# Minibinder variants against an archaeal molybdopterin synthase sulfur carrier subunit

The target is the molybdopterin synthase sulfur carrier subunit from an archaeon, possibly one domain of it.

Target sequence: MRLLKLKIKFLKPFSDTVGKNMVEIDFNGNTLNDLLKVMIKSYPQLKKEFYTETKKLSTYLCIFINDKPLSALNGIHTKLQDGDELVFFVPVSGG

Starting binder, 63 residues: SIENKLKSIKNYLQEIFQNFLKRIRKALGKNGKEDVKKLEEMYEKRFEKTYEEIKRQLKEMEQ

This is the structural model for those sequences.
Amino acid sequence: MRLLKLKIKFLKPFSDTVGKNMVEIDFNGNTLNDLLKVMIKSYPQLKKEFYTETKKLSTYLCIFINDKPLSALNGIHTKLQDGDELVFFVPVSGG
Amino acid sequence: SIENKLKSIKNYLQEIFQNFLKRIRKALGKNGKEDVKKLEEMYEKRFEKTYEEIKRQLKEMEQ
């Protein structure tokens, strides 16, 4: 079984929630959706930042995989690859 | 490369901004032309500040 090596960068407010700006993880899963579930297990407070009260993905959550936004990929069903770098940010003042 | 990522983020934010402006223009129609122009200028400045803050944070992670 091969794990994917991912680098995840967190801008504010996510860096405050996680307590660090960057993590490198060995990921045992397939899609971005799988990754989001794993991250919430590690950092439960992310659930309120990733999802609305109606359990839909927040419209303020922006995710880039390498140099591409989810809208240029397959959304949360985008398959992750070994070596992928993800950036989590919001489209308004992050600071 | 960081330069390619920043270009892509800037383009993405510009798309969000332009889609938001289209919704404002549609909601206000022609009756609020001057108000739409002022809102457009205000949001353009916010887009620039948002991008510069994202750029600052990403560059700090490289140090």

Everything said here about structure or binding comes from a structure prediction model; none of it has been tested in a laboratory.

## Ser8→Asp with Ile54→Leu

The Ser8→Asp, Ile54→Leu variant binds the target far worse, probably. The starting design remains the best design so far. In it, Ser8 on the binder's first helix uses its side chain to hydrogen-bond the backbone of the target's Asp67, and Ile54 on the second helix packs against target Leu11 and Phe89. With both changes in place, the model no longer settles on a trustworthy pose, so the new contacts can't be read. Asp8 would put a second negative charge near Asp67, which may be part of the cost, but the two changes aren't separated.

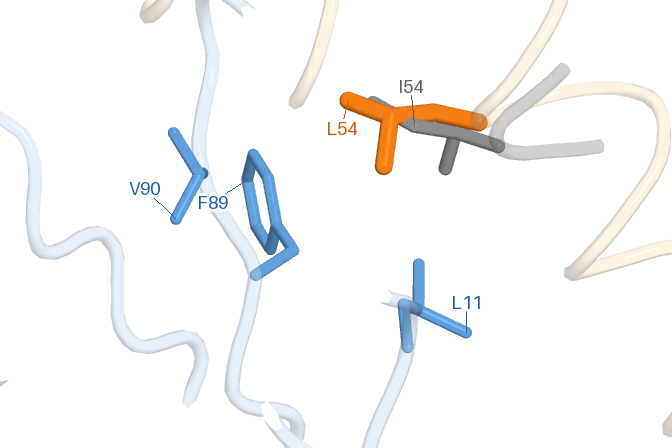
Ile54→Leu on the binder, with target residues Leu11, Phe89 and Val90 in blue, the old side chain in gray and the new one in orange. Here and below, any dashes link polar atoms that lie close in one sampled model; the discussion ignores those that don't recur across predictions.

## Lys5→Thr, Glu53→Leu, Leu58→Asn and Met61→Ser

In terms of predicted binding, this four-change variant is a large step backward from the best design so far, which stays as it was. Lys5 on helix 1 starts out with salt bridges to target Asp67 and Glu85, a side-chain hydrogen bond to the Asn66 backbone, and packing on Val87. On helix 2, Leu58 covers Leu11 and Val87, Met61 covers Lys9, Leu11 and Asn21, and Glu53 has no lasting contact. The variant gives no reliable pose. A likely reason is that Asn58 and Ser61 offer less nonpolar surface to this part of the target, though any of the four changes could matter.

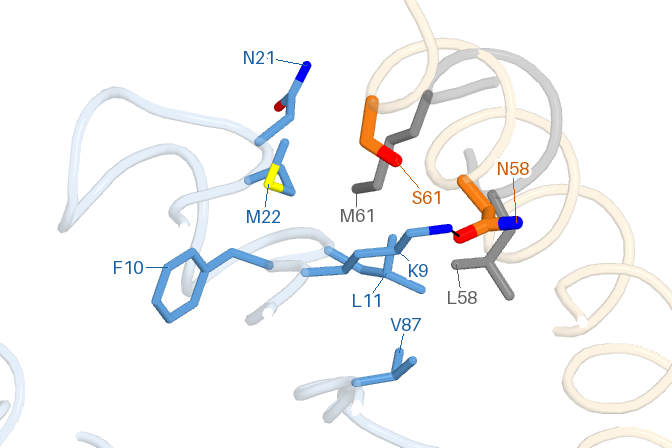
Leu58→Asn and Met61→Ser on the binder, near target residues Lys9, Phe10, Leu11, Asn21, Met22 and Val87.

## Tyr12→Arg, Glu53→Asp, Ile54→Leu and Gln57→Asn

Binding to the target under these four changes is, by prediction, severely impaired, and the starting design is kept. Tyr12 sits mid-helix 1 and packs on target Cys62, Phe64 and Pro69. Across on helix 2, Ile54 packs on Leu11 and Phe89, while Gln57 packs on Leu11 and Lys12 and its side chain hydrogen-bonds the Lys12 backbone. Glu53 again starts without a steady contact. The model can't place the variant with confidence. Arg12 would bring a charge to a largely nonpolar patch, a plausible problem, but not one this combination isolates.

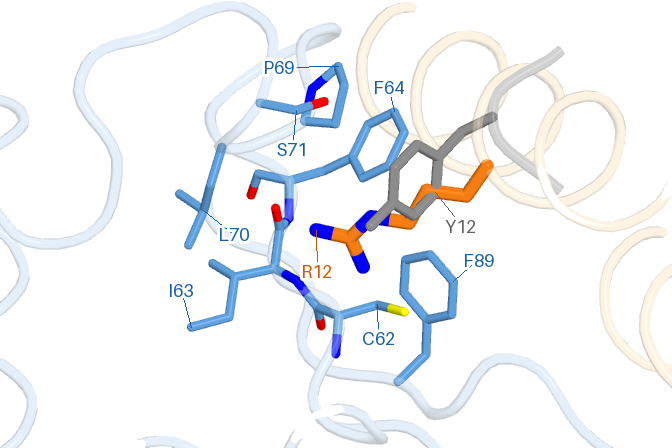
Tyr12→Arg, with the variant laid onto the earlier design's pose, near target residues Cys62, Ile63, Phe64, Pro69, Leu70, Ser71 and Phe89.

## Ser8→Tyr, Tyr12→His, Thr50→Val and Ile54→Leu

So, this variant versus the best design so far: the variant binds much weaker, according to the model. Nothing is carried forward. Ser8 loses its small hydroxyl group to a bulky ring, and Tyr12, which packs on Cys62, Phe64 and Pro69, becomes the more polar His. On helix 2, Thr50 normally packs on target Pro91 and Val92, and Ile54 on Leu11 and Phe89. No dependable pose comes out, so the fate of each contact is unknown. The size of Tyr8 may be hard to fit where Ser8 sits close to Asp67, but the blame can't be assigned.

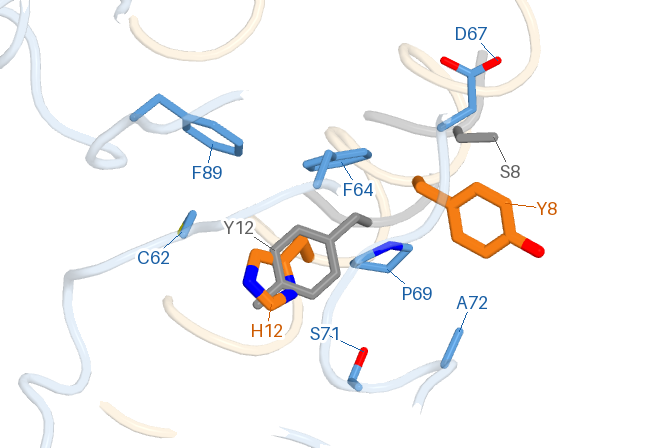
Ser8→Tyr and Tyr12→His on the binder, near target residues Cys62, Phe64, Asp67, Pro69, Ser71, Ala72 and Phe89.

## Ser8→Asp, Tyr12→Met, Glu53→Arg and Met61→Lys

Against the target, this form is expected to perform far worse than the best design so far, so the starting design stands. Three of the four positions touch the target beforehand: Ser8 through its hydrogen bond to the Asp67 backbone, Tyr12 through Cys62, Phe64 and Pro69, and Met61 through Lys9, Leu11 and Asn21. Glu53 doesn't. The variant's pose is too uncertain to interpret. Lys61 would place a positive charge near the target's own Lys9, which probably doesn't help, but the share due to each change remains open.

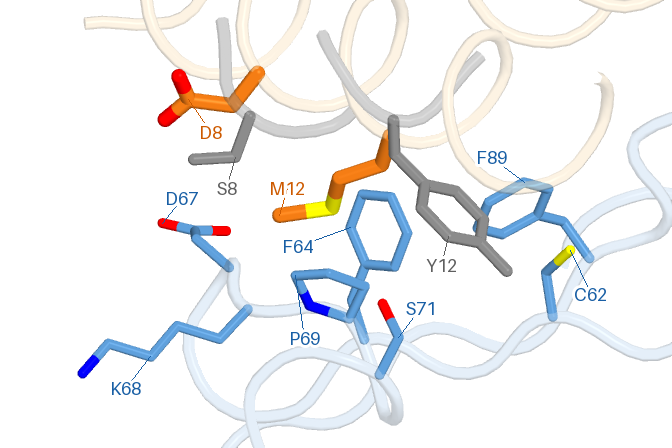
Ser8→Asp and Tyr12→Met on the binder, near target residues Cys62, Phe64, Asp67, Lys68, Pro69, Ser71 and Phe89.

## Ser8→Gly with Leu58→Lys

Quick pass on Ser8→Gly with Leu58→Lys: it seems to hurt binding in the model, plainly, and the starting design is kept. Here the binder does get a pose, but a different one. Gly8 has no side chain to hydrogen-bond the Asp67 backbone and makes no lasting contact. Lys58 gives up the packing of Leu58 on Leu11 and Val87 and forms a salt bridge with Asp67 instead. That new ionic contact apparently doesn't make up for what is lost, although the shift in pose blurs any residue-by-residue account.

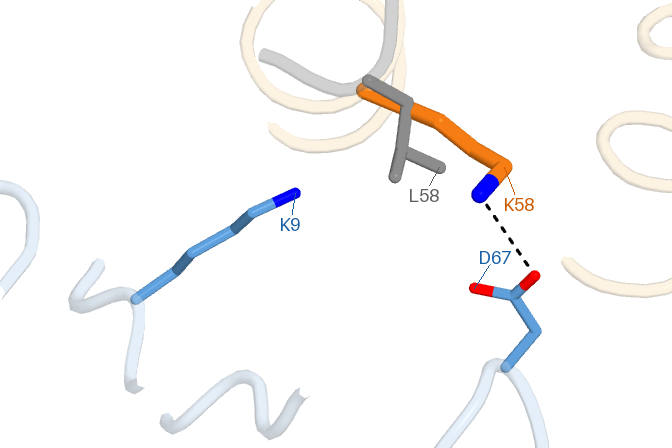
Leu58→Lys, with the old binder laid onto the new pose, near target residues Lys9 and Asp67.

## Lys5→Leu with Tyr12→Phe

The Lys5→Leu, Tyr12→Phe variant binds the target better, probably, and becomes the best design so far. Lys5 gives up its salt bridges to Asp67 and Glu85 and its hydrogen bond to the Asn66 backbone; Leu5 packs on Phe64 and Val87 instead. Phe12 keeps Tyr12's contacts with Cys62, Phe64 and Pro69 and adds Phe89. Met61, itself unchanged, now also reaches Met22. The likely reason is that nonpolar side chains suit this strand surface, with its Phe and Val residues, better than a charge or a hydroxyl. How much each change contributes isn't known.

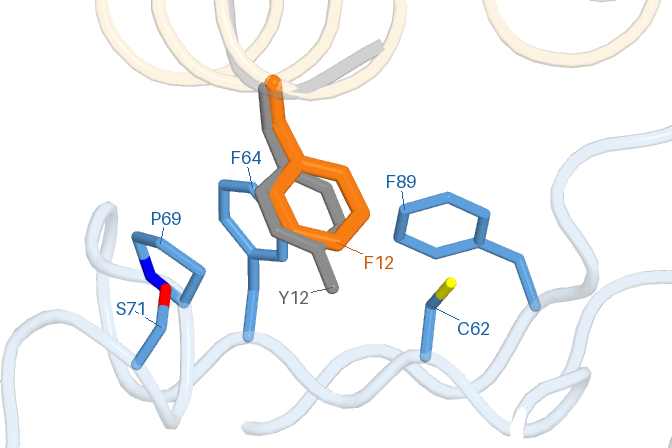
Tyr12→Phe on the binder, near target residues Cys62, Phe64, Pro69, Ser71 and Phe89.

## Leu5→Ile, Phe12→Glu, Met61→Gln and Glu62→Arg

In terms of predicted binding, this variant is a large step backward from the best design so far, which doesn't change. Ile5 now packs on Asp67 rather than on Phe64 and Val87. Glu12 keeps Phe64 and Pro69 and hydrogen-bonds Ser71, but loses Cys62 and Phe89. Gln61 holds on to Asn21 and hydrogen-bonds the Phe10 backbone, while its packing on Lys9, Leu11 and Met22 goes. Residue 62 has no steady contact before or after, and Ile16 picks up Pro91. The new polar contacts probably don't repay the lost nonpolar ones.

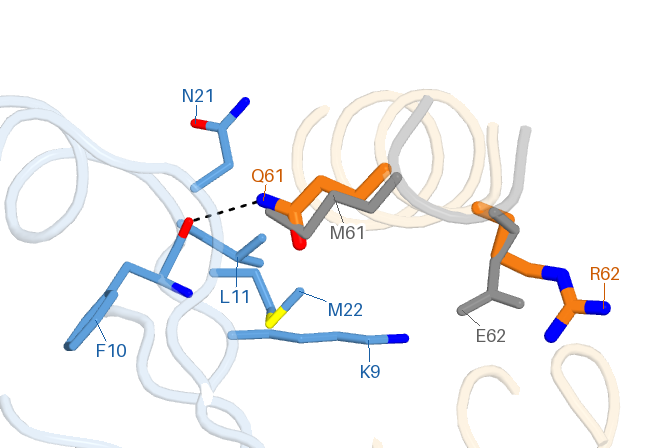
Met61→Gln and Glu62→Arg on the binder, near target residues Lys9, Phe10, Leu11, Asn21 and Met22.

## Phe12→Leu with Leu58→Arg

Binding to the target under Phe12→Leu with Leu58→Arg is strongly impaired, the model suggests, and the best design so far is retained. Phe12 packs on Cys62, Phe64, Pro69 and Phe89; Leu58, on helix 2, packs on Leu11. The variant has no pose worth trusting. Leu12 is still nonpolar but lacks the flat aromatic ring, and Arg58 swaps a nonpolar contact for a charge. Either could plausibly be costly, and the pair doesn't say which.

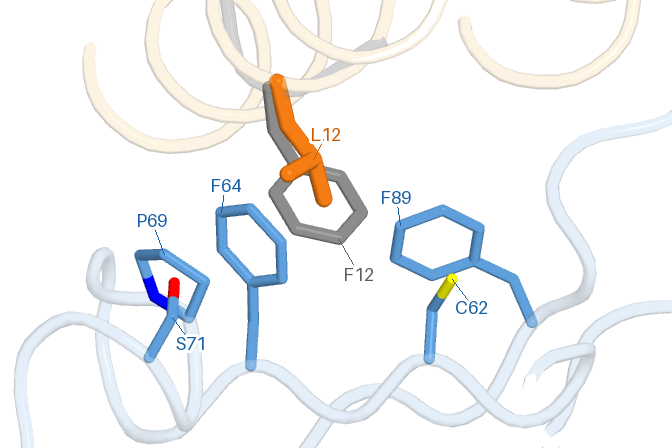
Phe12→Leu, with the variant laid onto the earlier design's pose, near target residues Cys62, Phe64, Pro69, Ser71 and Phe89.

## Leu5→Phe, Ile9→Glu, Leu58→Phe and Glu62→Pro

So, this variant versus the best design so far: the variant binds much weaker, by prediction, and is dropped. The binder takes up a different pose. Phe5 packs on Cys62, Phe64 and Phe89, and Phe58 on Leu11, Val87 and Phe89, so both larger rings find nonpolar partners. Ile9, which packed on Phe64 and Phe89 from helix 1, becomes a Glu that contacts Pro91, Val92 and Ser93, with hydrogen bonds to Ser93 and to the backbone of Val92 and Ser93. Pro62 makes only fleeting contacts. Proline tends to disrupt helices, which may contribute, but the contacts alone don't settle the matter.

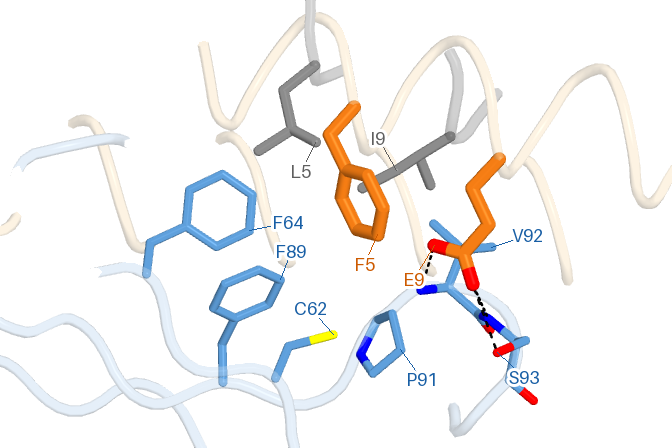
Leu5→Phe and Ile9→Glu, with the old binder laid onto the new pose, near target residues Cys62, Phe64, Phe89, Pro91, Val92 and Ser93.

## Phe12→Ile, Leu13→Ala, Thr50→Ser and Gln57→Asp

Against the target, this form is predicted to perform far worse than the best design so far, which carries on unchanged. Phe12 holds Cys62, Phe64, Pro69 and Phe89, and its neighbor Leu13 packs on Pro91. Thr50 packs on Pro91, Val92 and Ser93 and hydrogen-bonds the Ser93 backbone; Gln57 packs on Leu11 and hydrogen-bonds the Lys12 backbone. The model offers no firm pose for the variant. All four new side chains are smaller, so a loss of contact surface is a reasonable guess, though not one that can be pinned to a position.

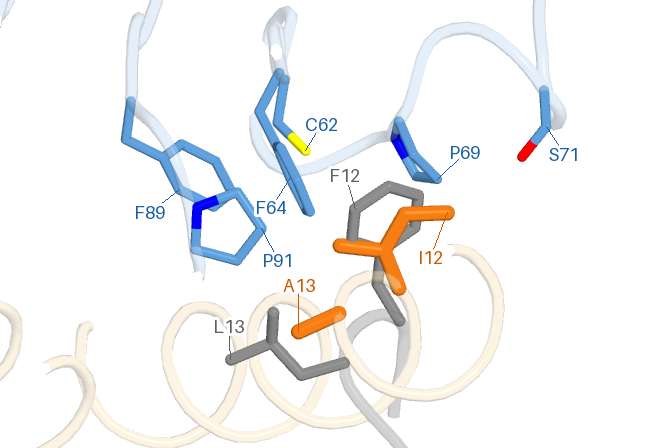
Phe12→Ile and Leu13→Ala on the binder, near target residues Cys62, Phe64, Pro69, Ser71, Phe89 and Pro91.

## Ile16→Phe, Phe20→Glu, Lys30→Gly and Met61→Ile

Quick pass on this four-change variant: it seems to help binding, as modelled, and it becomes the best design so far. Ile16, near the middle of helix 1, has only a weak touch on Pro91; Phe16 packs on both Pro91 and Tyr60. Ile61 keeps Lys9, Asn21 and Met22 but lets go of Leu11, while the unchanged Leu58 gains Val87. Glu20 only grazes Tyr60, and Gly30, in the loop, touches nothing before or after. The larger aromatic side chain at 16 is a likely contributor, but the four changes arrive together.

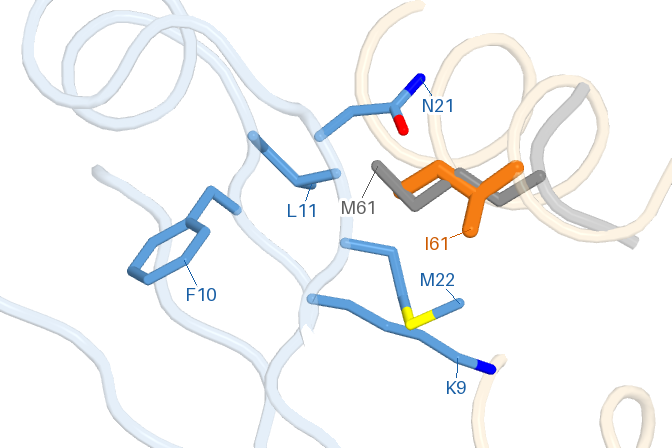
Met61→Ile on the binder, near target residues Lys9, Phe10, Leu11, Asn21 and Met22.

## Asn4→Arg with Ile54→Val

The Asn4→Arg, Ile54→Val variant binds the target about equally, probably, so the best design so far stays. Asn4, near the start of helix 1, only brushes Asp67, whereas Arg4 forms a salt bridge with it. Val54 packs on Leu11 and Phe89, just as Ile54 does. Val is a slightly smaller side chain of the same nonpolar kind, which may be why the swap is tolerated. The added salt bridge brings no visible gain.

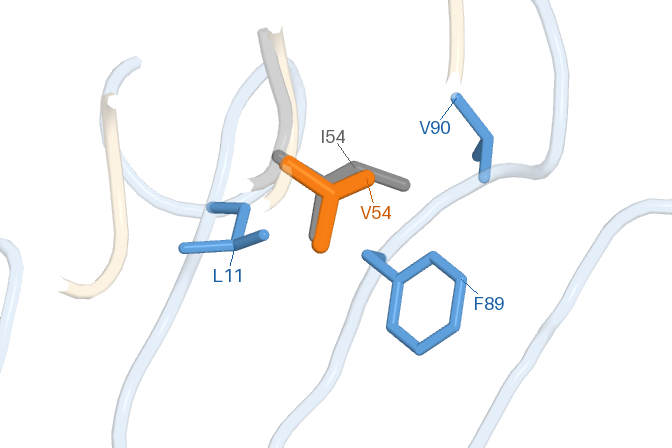
Ile54→Val on the binder, near target residues Leu11, Phe89 and Val90.

## Asn4→Arg with Lys49→Arg

In terms of predicted binding, Asn4→Arg with Lys49→Arg is neither a gain nor a loss relative to the best design so far, and it isn't carried forward. Arg4 packs on Asp67, this time without a salt bridge. Lys49, at the near end of helix 2's contact surface, packs on Ser93, while Arg49 hardly meets it. Both side chains at 49 are long and positively charged, so a small effect is unsurprising.

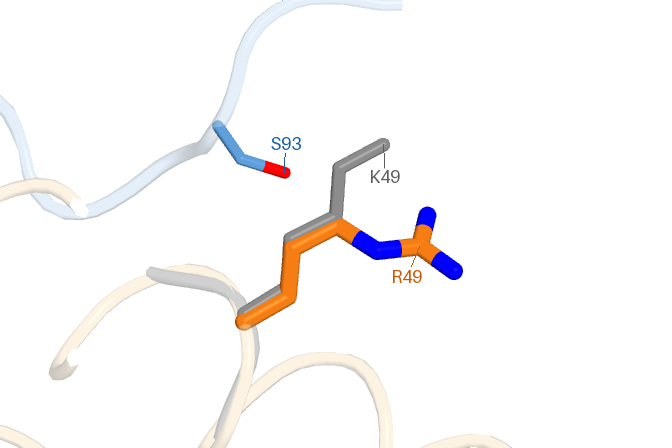
Lys49→Arg on the binder, near target residue Ser93.

## Leu5→Ile, Ser8→Ile, Leu13→Gln and Phe16→Trp

Binding to the target under these four helix 1 changes is heavily impaired in the model, and the best design so far is kept. Individually, the new residues look busy: Ile5 keeps Phe64 and Asp67, Ile8 packs on the same two, Gln13 hydrogen-bonds the Pro91 backbone in place of Leu13's packing, and Trp16 adds Val92 and a hydrogen bond to the Thr59 backbone. Arg46 and Phe47 also gain contacts around Val92. Elsewhere, Phe12 loses Phe89, Lys49 loses Ser93 and Thr50 loses Pro91. The bulkier Trp16 may disturb its surroundings, but the contacts don't fully explain so large a drop.

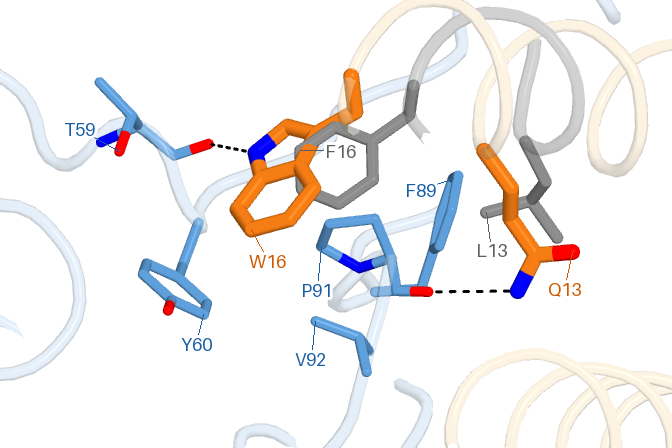
Leu13→Gln and Phe16→Trp on the binder, near target residues Thr59, Tyr60, Phe89, Pro91 and Val92.

## Asn4→Arg with Gln57→Glu

So, the Asn4→Arg, Gln57→Glu variant versus the best design so far: they bind the same, as far as the model can tell, and the earlier design is kept. Arg4 packs on Asp67. Glu57 keeps everything Gln57 has, namely packing on Leu11 and Lys12 and the hydrogen bond to the Lys12 backbone. Glu53 gains packing on Ser93 and a hydrogen bond to the Gly94 backbone, with no evident benefit. Glu and Gln are nearly the same size, which probably explains why the contacts at 57 persist.

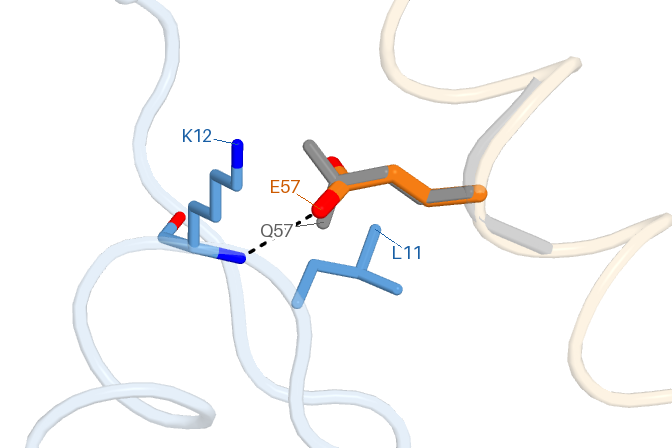
Gln57→Glu on the binder, near target residues Leu11 and Lys12.

## Phe16→Tyr, Thr50→Ile, Ile54→Trp and Ile61→His

Against the target, this form is expected to perform far worse than the best design so far, which again stays. Before the changes, Phe16 packs on Tyr60 and Pro91, Thr50 packs on Pro91 and Val92 and hydrogen-bonds the Ser93 backbone, Ile54 packs on Leu11 and Phe89, and Ile61 packs on Lys9, Asn21 and Met22. The variant yields no credible pose. Trp54 is much larger than Ile54 and may not fit, but three other changes come with it.

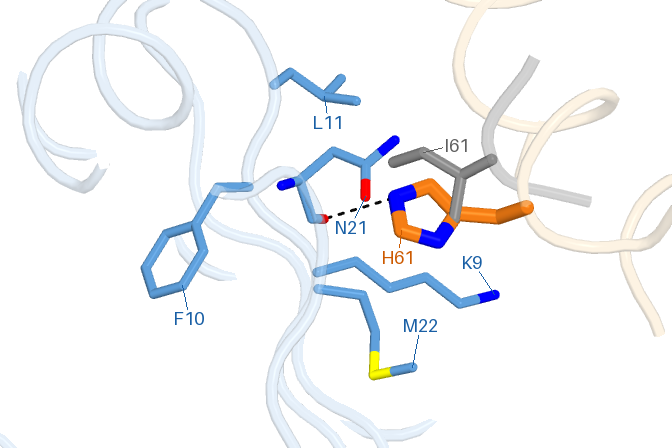
Ile61→His on the binder, near target residues Lys9, Phe10, Leu11, Asn21 and Met22.

## The final design

The overall best is the variant with Ile16→Phe, Phe20→Glu, Lys30→Gly and Met61→Ile, built on Lys5→Leu and Tyr12→Phe. It is predicted to bind far better than the starting design, with a confident interface.

Final binder: SIENLLKSIKNFLQEFFQNELKRIRKALGGNGKEDVKKLEEMYEKRFEKTYEEIKRQLKEIEQ

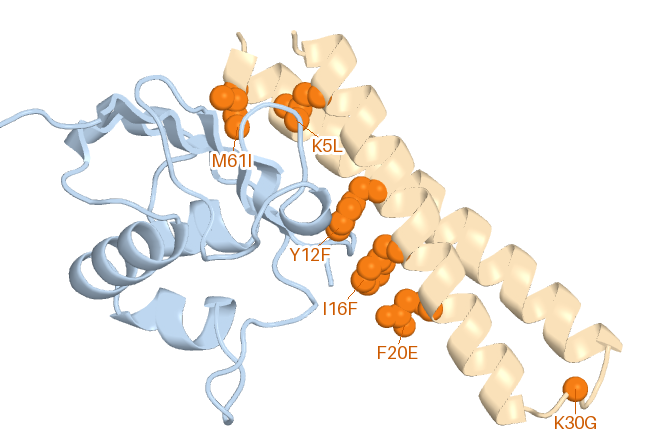
The whole final complex, with the target in pale blue, the binder in pale orange and the side chains that differ from the start as orange spheres.

## What this target wants from a binder

The predictions favor a nonpolar stripe along helix 1. Position 12 carries much of it, against Cys62, Phe64, Pro69 and Phe89, and Phe is the favored choice there; Arg, His, Met, Glu, Leu and Ile all appear in much weaker variants, always alongside other changes. Leu at 5, Ile at 9, Leu at 13 and Phe at 16 extend the stripe. At 16, Trp and Tyr appear only in failing combinations, so a bigger or more polar ring is not a safe substitute.

Ser8 is the polar exception. Its hydrogen bond to the Asp67 backbone is worth keeping, since Asp, Tyr, Gly and Ile there all accompany predicted losses.

On helix 2, the predictions favor Leu at 58 and a nonpolar residue, Met or Ile, at 61. At 54, Ile and Val look interchangeable, while Leu and Trp occur only in failing sets. At 57, Gln or Glu holds the Lys12 backbone; the shorter Asn and Asp come with losses. Thr50 both packs and hydrogen-bonds, and no replacement tried there does well.

Extra charge at the edge, such as Arg4 beside Asp67, adds nothing visible. What to avoid is charged or strongly polar side chains facing Phe64, Phe89 and Leu11. Because nearly every variant combines changes, these are leanings for each position, not isolated effects.